# Tuning an antibody Fv against an AraC/XylS-type helix-turn-helix protein

The target is an HTH AraC/XylS-type domain-containing protein from Spirochaetota, possibly one domain of a longer chain. The site is a short, partly polar loop, its flanking helices and a positively charged helix nearby.

Target sequence: MIVTSPIPYLCLVRLKKACSLLIQTSFPVTQISQLCGFNDSNFFCKLFRRKYSESPLRYRRKMVKQQSLKT

Starting Fv: VH: QVQLVQSGAEVKKPGSSVKVSCKASGGSFSKPYVSWVRQAPGQGLEWMGGIVSGLGLTNYAQKFQGRVTITADESTSTAYMELSSLRSEDTAVYYCARESTEAIRQSDAGSATFVIWGQGTTVTVSS VL: QSALTQPASVSASPGQSITISCTGTSSDVGRYYGVSWYQQHPGKAPKLLIFDVSIRLSGVSHRFSGSKSGNTASLTISGLQAEDEADYYCASFAPSGTGVFGTGTKVTVL

Folding the sequences together gives this model.
């Protein structure tokens, strides 16, 4: 568990892959976390909120909406 | 409007392979998850596998693991499904299907929101 | 490898309501996963009606509604009409990320 440490670089790379899966699929969050190499989806969600200040599902709704507005 | 156009019907011998294509046209959004679903005569829908084309990430139903290969070519907006070691029970209509941006945006869970379907490709396996 | 189990057939007279169940293991249709519903007329590709348990796709009649209770999702068709005679499938993603279709239900309008 990371209590006071910054987010490790490998985890940041995995979170970026998770962002791609969130907007390209309707996969459940638990499957996305596993596909991105996280062993614990609760830890994934916590880390995701640390990085992006919102839950994975809220991110999906926001980013897919932004993608829909682009032509 | 995005449309999925599949390759034509095929007649195959047992033991051979078939490769079905699925080309997207008429839309600007080309990267959603694409799945392949088949339906044998008089039977239900059977999910075979899918691909996240931008990531090259595939997943397959266990029943087809080792016999199915799904690929995508982003430059031509075409997905492919290849099924090897064909048997008579592989006789079916093969569909490709894609999720839509709108359904993904509203989805809270993995509900398999396949809005856009190809016309289907009939594959007949007979001796 | 989990199947979503549906009744094989349901029939009713025009104007009546029917409900089609879709039951799986807790991990397939449980509290964390949505279900989609598809209608298929003979010789045609399936058509999405409802996703995420209860959200109607734009353009789908309000006669179609979806719900979930425990490990069972349900599609209700009210005011049954002749054109509703078709096969109906539920679908979801299993926890492994693989897609699953239900066993299918043939709806007959008497």
């Amino acid at each position: 568990m990371i209590v006071t440490s910054p987010i490790p670089y490998l985890c940041l790379v995995r979170l970026k892959k998770a962002c791609s899966l969130l907007i390209q699929t309707s996969f459940p969050v638990t499957q996305i976390s596993q596909l991105c190499g996280f062993n614990d989806s609760n830890f994934f969600c916590k880390l995701f909120r640390r990085k992006y200040s919102e839950s994975p599902l809220r991110y999906r709704r926001k980013m897919v909406k932004q993608q829909s507005l682009k032509t | 409007q995005v449309q999925l156009v599949q390759s034509g019907a095929e007649v195959k011998k047992p033991g051979s392979s078939v490769k079905v294509s699925c080309k997207a046209s008429g839309g600007s959004f080309s990267k959603p998850y694409v799945s392949w679903v088949r339906q044998a005569p008089g039977q239900g829908l059977e999910w075979m596998g899918g691909i996240v084309s931008g990531l090259g990430l595939t997943n397959y139903a266990q029943k087809f693991q080792g016999r199915v290969t799904i690929t995508a070519d982003e430059s031509t907006s075409t997905a492919y499904m290849e099924l090897s070691s064909l048997r008579s029970e592989d006789t079916a209509v093969y569909y490709c299907a894609r999720e839509s941006t709108e359904a993904i945006r509203q989805s809270d869970a993995g509900s398999a929101t396949f809005v856009i379907w190809g016309q289907g490709t009939t594959v007949t396996v007979s001796s | 490898q989990s199947a979503l189990t549906q009744p094989a057939s349901v029939s009713a007279s025009p104007g009546q309501s029917i409900t089609i169940s879709c039951t799986g293991t807790s991990s397939d249709v449980g509290r964390y996963y949505g279900v989609s519903w598809y209608q298929q007329h003979p010789g045609k590709a399936p058509k999405l009606l409802i996703f995420d348990v209860s959200i109607r796709l734009s353009g789908v009649s309000h006669r179609f509604s979806g719900s979930k209770s425990g490990n069972t999702a349900s599609l209700t068709i009210s005011g049954l009409q002749a054109e509703d005679e078709a096969d109906y499938y539920c679908a979801s993603f299993a926890p492994s990320g693989t897609g699953v279709f239900g066993t299918g239900t043939k709806v007959t309008v008497l």

Numbering runs sequentially along each chain, without an antibody scheme. All structures and outcomes here are computed predictions, which real binding may not follow. Each round modifies the baseline, the best design so far.

## Round 1: heavy-chain Y33->R + R105->K

The starting Fv has no reliable placement on the target, so neither Y33 (CDR-H1) nor R105 (CDR-H3) has known contacts. Predicted affinity is lower with the pair. The pose remains uncertain, leaving the cause open, and the baseline stays.

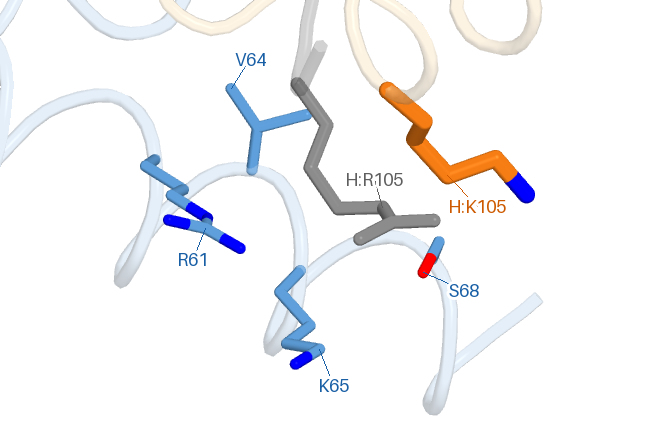
Heavy-chain R105->K, with the old side chain gray, the new one orange, and target R61, V64, K65 and S68 blue. Throughout, dashed lines are the polar contacts of just the one model drawn; some don't hold up in repeat predictions, and the text doesn't count them.

## Round 2: light-chain F93->Y

This replacement adds a hydroxyl to a CDR-L3 ring whose partners are still undefined. Predicted affinity is about the same. No dependable pose emerges, and F93 remains.

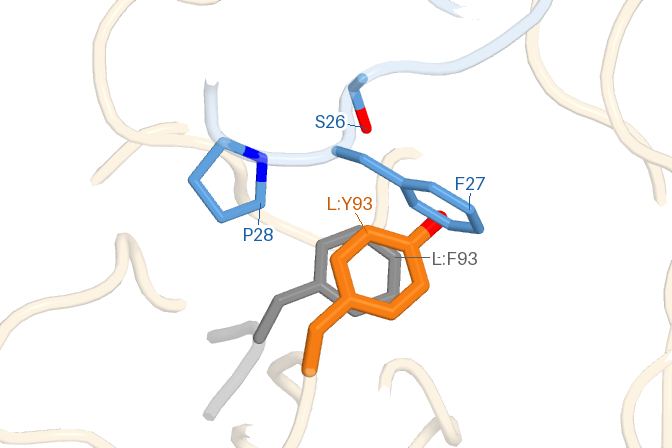
Light-chain F93->Y beside target S26, F27 and P28.

## Round 3: light-chain G97->A

G97, also in CDR-L3, has no assignable contacts. Alanine is expected to enhance affinity and enters the baseline.

A pose now appears, with A97 resting on target F27 and its backbone hydrogen-bonding to target Q31. The methyl group probably gives the aromatic ring a nonpolar partner while limiting the loop's flexibility.

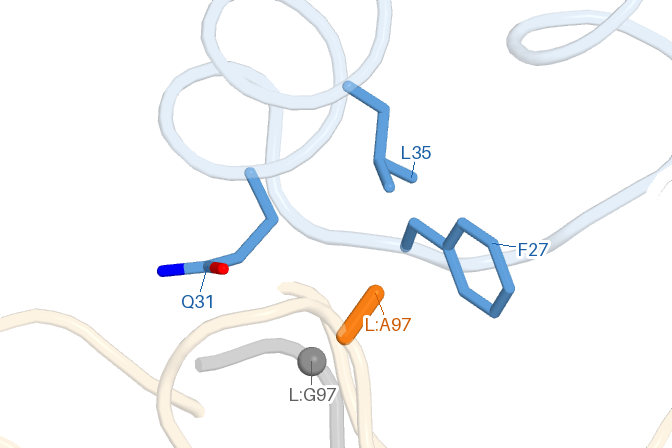
Light-chain G97->A with target F27, Q31 and L35.

## Round 4: heavy-chain L57->V + light-chain F93->S

Heavy-chain L57 (CDR-H2) lies against target L21, while light-chain F93 covers target S26, F27 and P28. Together the replacements are predicted to destabilize the complex and are dropped.

The pose becomes unreliable again. Both side chains shrink, so lost nonpolar packing is plausible, though their shares cannot be separated.

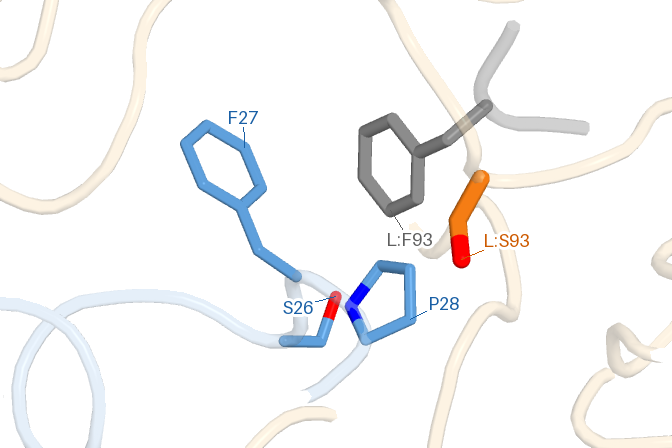
Light-chain F93->S near target S26, F27 and P28.

## Round 5: heavy-chain R105->I

R105 lies along target R61, V64 and K65. Isoleucine is expected to reduce affinity, so arginine stays.

I105 still meets V64 and K65, and heavy-chain I104 picks up V64, but packing on R61 gives way to a backbone hydrogen bond. Removing a positive charge near basic residues might seem attractive, yet a short, branched side chain may cover this helix less well.

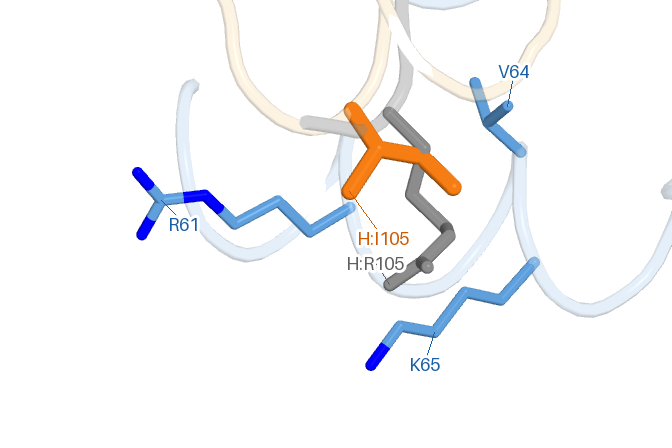
Heavy-chain R105->I against target R61, V64 and K65.

## Round 6: heavy-chain G110->Y

G110 in CDR-H3 only grazes target S26 and P28. Predicted affinity is far lower with tyrosine, and glycine is retained.

The model can no longer place the Fv reliably. There may be no room for a ring, or the loop may need a backbone shape that glycine permits.

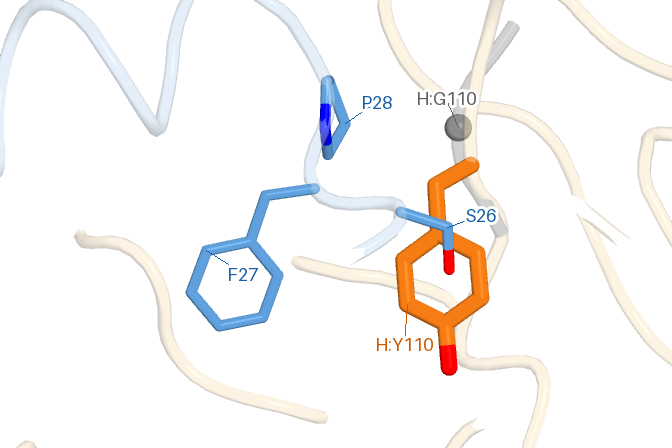
Heavy-chain G110->Y by target S26, F27 and P28.

## Round 7: heavy-chain P32->G + D108->T

P32 (CDR-H1) brushes target Q24, and D108 (CDR-H3) forms a salt bridge with target R61. The pair is expected to help and is carried forward.

G32 still only brushes Q24, and T108 sits loosely by target L57 and R61. The salt bridge disappears, as does heavy-chain L57's contact with target L21. However, heavy-chain V52 gains packing on T25, G54 a backbone hydrogen bond to Q24, and S107 a bond to the S26 backbone. The loops may settle better around the target, though neither replacement can be credited alone.

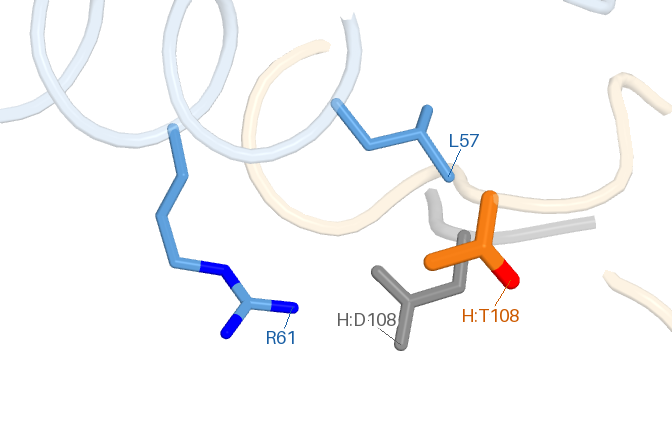
Heavy-chain D108->T with target L57 and R61.

## Round 8: light-chain F93->Y

In the current baseline, F93 packs only against target F27. This time tyrosine is predicted to stabilize the complex, and it is kept.

Y93 spans F27 and P28, and the backbones of light-chain S96 and A97 gain hydrogen bonds to target Q31. Heavy-chain S107 loses its bonds to S26 and R60. The contrast with round 2 suggests that this replacement pays off only once the surrounding loops are seated.

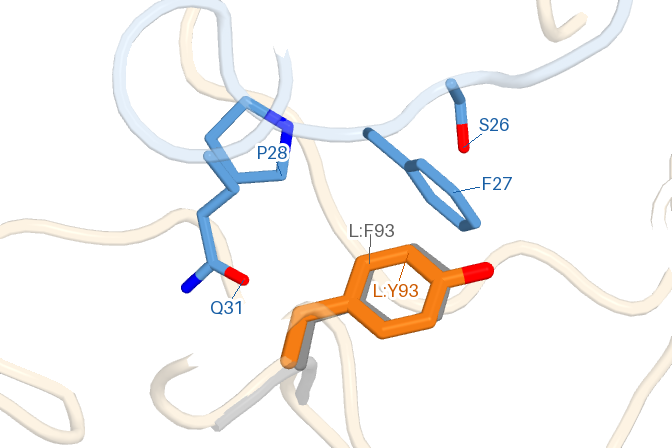
Light-chain F93->Y among target S26, F27, P28 and Q31.

## Round 9: heavy-chain G32->Q + light-chain Y33->N

Heavy-chain G32 skims target Q24. Light-chain Y33 (CDR-L1) leans on target P28 and Q31 and hydrogen-bonds to the latter. The combination is expected to hurt and is discarded.

Q32 adds no real contact, and N33 has no consistent partner. Heavy-chain V52 also leaves T25 and F27, and I104 leaves Q24. Asparagine is probably too short to stand in for tyrosine, although the glutamine may contribute to the loss.

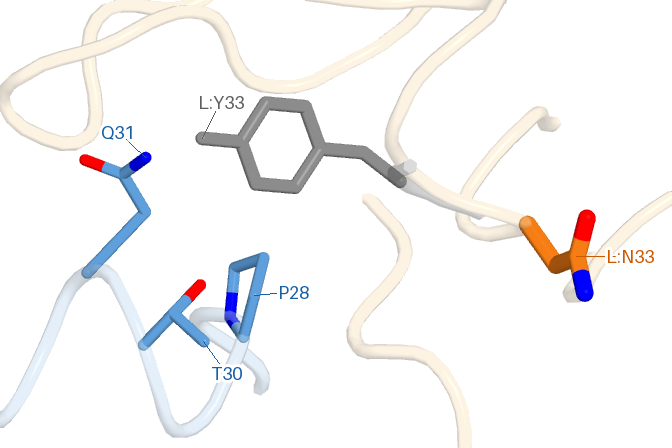
Light-chain Y33->N with target P28, T30 and Q31.

## Round 10: heavy-chain L57->P + light-chain Y33->L

Heavy-chain L57 again rests on target L21, and light-chain Y33 holds P28 and Q31. Predicted affinity is lower, so the baseline stands.

P57 makes no lasting contact, and L33 hardly reaches its partners. Heavy-chain L55 gains target K17 and T58 gains F27, while V52 loses T25 and F27. Rounds 9 and 10 both point to the value of tyrosine's ring and hydroxyl, but neither tests it alone.

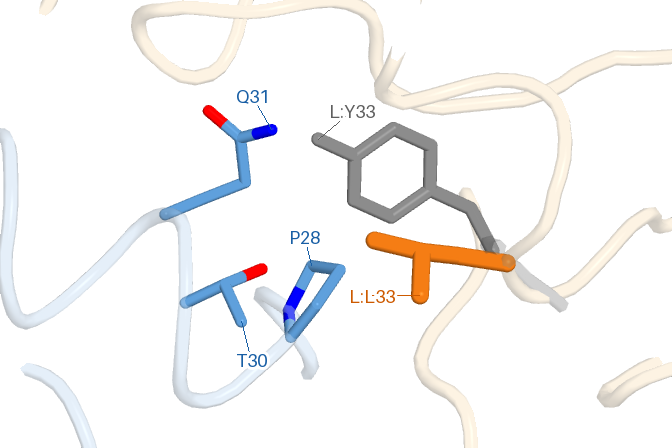
Light-chain Y33->L next to target P28, T30 and Q31.

## Round 11: light-chain Y93->L

Y93 covers target F27 and P28. Leucine leaves predicted affinity essentially unchanged and is not adopted.

L93 keeps only F27, while heavy-chain S107 gains a backbone hydrogen bond to R60 and T108 packs against target L57. These gains may offset the lost P28 contact, and a bulky nonpolar side chain seems sufficient here.

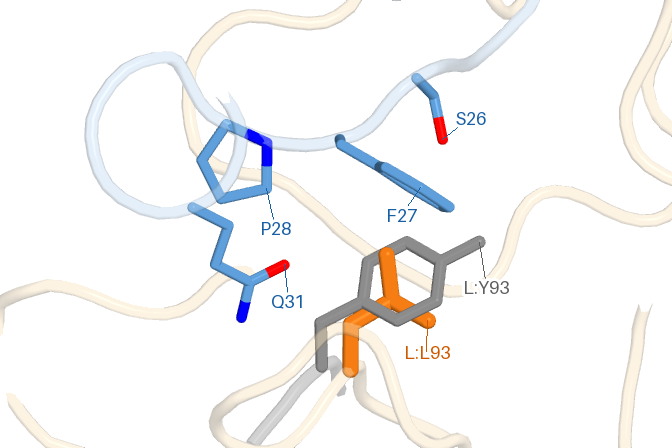
Light-chain Y93->L with target S26, F27, P28 and Q31.

## Round 12: heavy-chain T108->I

T108 sits at the fringe of target L57 and R61. Isoleucine is expected neither to help nor to hurt, and threonine stays.

I108 is just as loosely engaged, so its extra hydrophobicity probably goes unused. Heavy-chain S111 gains a backbone-to-backbone hydrogen bond with S26, while light-chain Y33 and S96 lose their bonds to Q31.

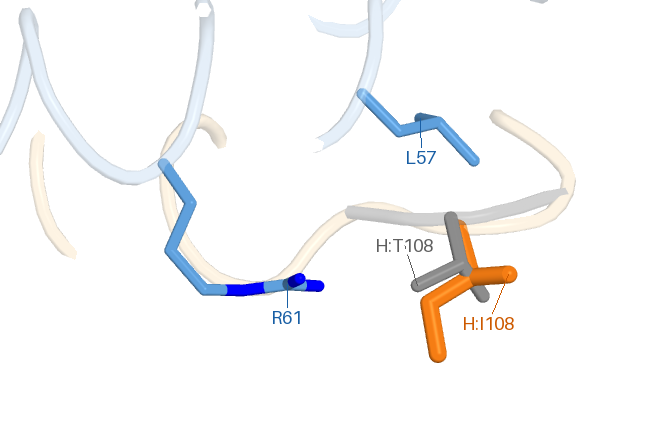
Heavy-chain T108->I near target L57 and R61.

## Round 13: heavy-chain R105->F + A109->Y

R105 packs along target R61, V64 and K65, and neighbouring A109 just reaches P28. Predicted affinity holds about level, and the pair is set aside.

F105 keeps all three partners and adds a backbone hydrogen bond to R61, while Y109 stays peripheral. Heavy-chain S107 and T108 gain bonds to R61 and S111 to S26, but S107 stops packing on S26. Set beside round 5, this suggests that coverage matters more than charge at position 105.

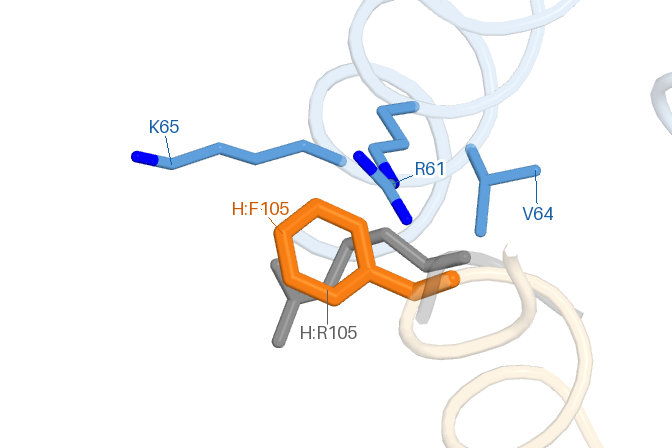
Heavy-chain R105->F along target R61, V64 and K65.

## Round 14: light-chain S96->N

S96 in CDR-L3 hydrogen-bonds to target Q31 through its backbone. No real change in affinity is expected, and serine remains. N96 makes the same bond, which likely explains why the side chain matters little.

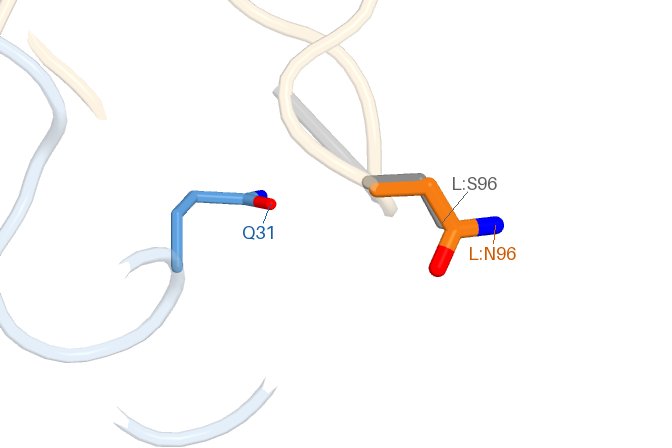
Light-chain S96->N with target Q31.

## Round 15: heavy-chain T101->I

T101 in CDR-H3 lightly touches target V64 and S68. Predicted affinity is similar with isoleucine, so the baseline is unchanged. I101 packs against both residues, but extra contact at this edge of the site apparently adds little.

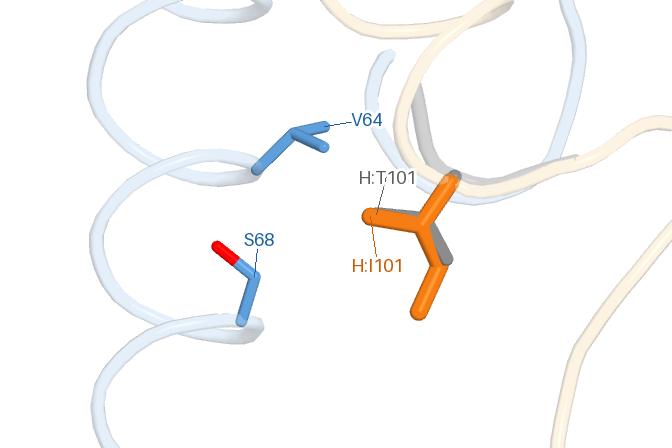
Heavy-chain T101->I beside target V64 and S68.

## Round 16: heavy-chain T101->P + S107->T

T101 skirts target V64 and S68, while S107 packs on target S26. The pair is expected to enhance affinity and becomes the baseline.

P101 only grazes V64, whereas T107 contacts both S26 and R60. Heavy-chain I104 gains packing on S26, and S111 forms a backbone-to-backbone hydrogen bond with it. Proline may stiffen CDR-H3 while threonine's methyl fills space, but their effects are not isolated.

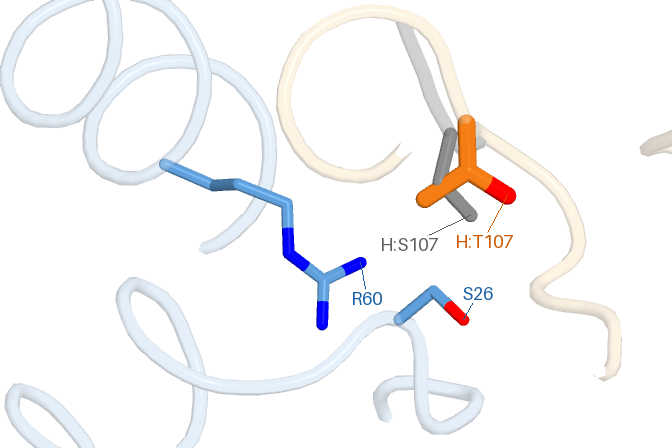
Heavy-chain S107->T with target S26 and R60.

## The resulting design

The best design overall carries heavy-chain P32->G + T101->P + S107->T + D108->T and light-chain F93->Y + G97->A. Its predicted affinity is far higher than the starting Fv's, although the modelled interface is only moderately certain.

Final Fv: VH: QVQLVQSGAEVKKPGSSVKVSCKASGGSFSKGYVSWVRQAPGQGLEWMGGIVSGLGLTNYAQKFQGRVTITADESTSTAYMELSSLRSEDTAVYYCARESPEAIRQTTAGSATFVIWGQGTTVTVSS VL: QSALTQPASVSASPGQSITISCTGTSSDVGRYYGVSWYQQHPGKAPKLLIFDVSIRLSGVSHRFSGSKSGNTASLTISGLQAEDEADYYCASYAPSATGVFGTGTKVTVL

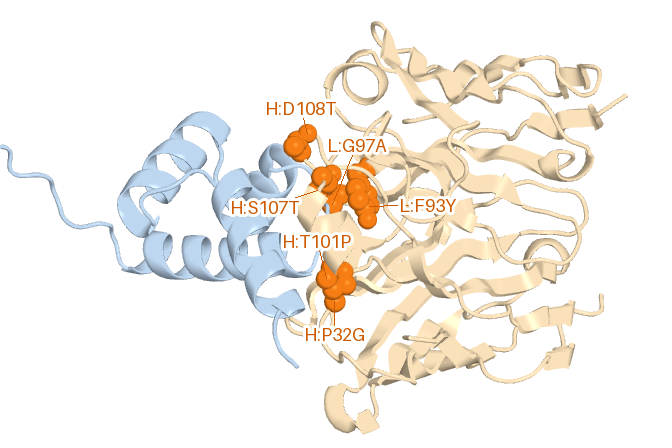
The whole final complex, with the target pale blue, the Fv pale orange and side chains that differ from the start as orange spheres.

## What this target wants from a binder

The predictions favor enclosing target Q24 through P28. S26 takes hydrogen bonds from heavy-chain E99, S111 and T113, with I104 and T107 packed around it and against R60. Q24 bonds to the backbones of heavy-chain G32 and Y33.

Target F27 suits nonpolar or aromatic partners: heavy-chain Y33 and V52, a bulky residue at light-chain 93, and alanine at light-chain 97. Light-chain Y33 covers P28 and Q31, and the CDR-L3 backbone hydrogen-bonds to Q31. On the flanks, heavy-chain V52, L55 and L57 cover target L21, while a long or broad side chain at heavy-chain 105 spans R61, V64 and K65.

The predictions argue against tyrosine at heavy-chain 110 and isoleucine at 105. Less firmly, because these were paired replacements, they disfavor shrinking heavy-chain L57 or light-chain Y33, or placing serine at light-chain 93. The salt bridge to target R61 appears dispensable, and isoleucine at peripheral heavy-chain positions 101 and 108 brings no predicted gain.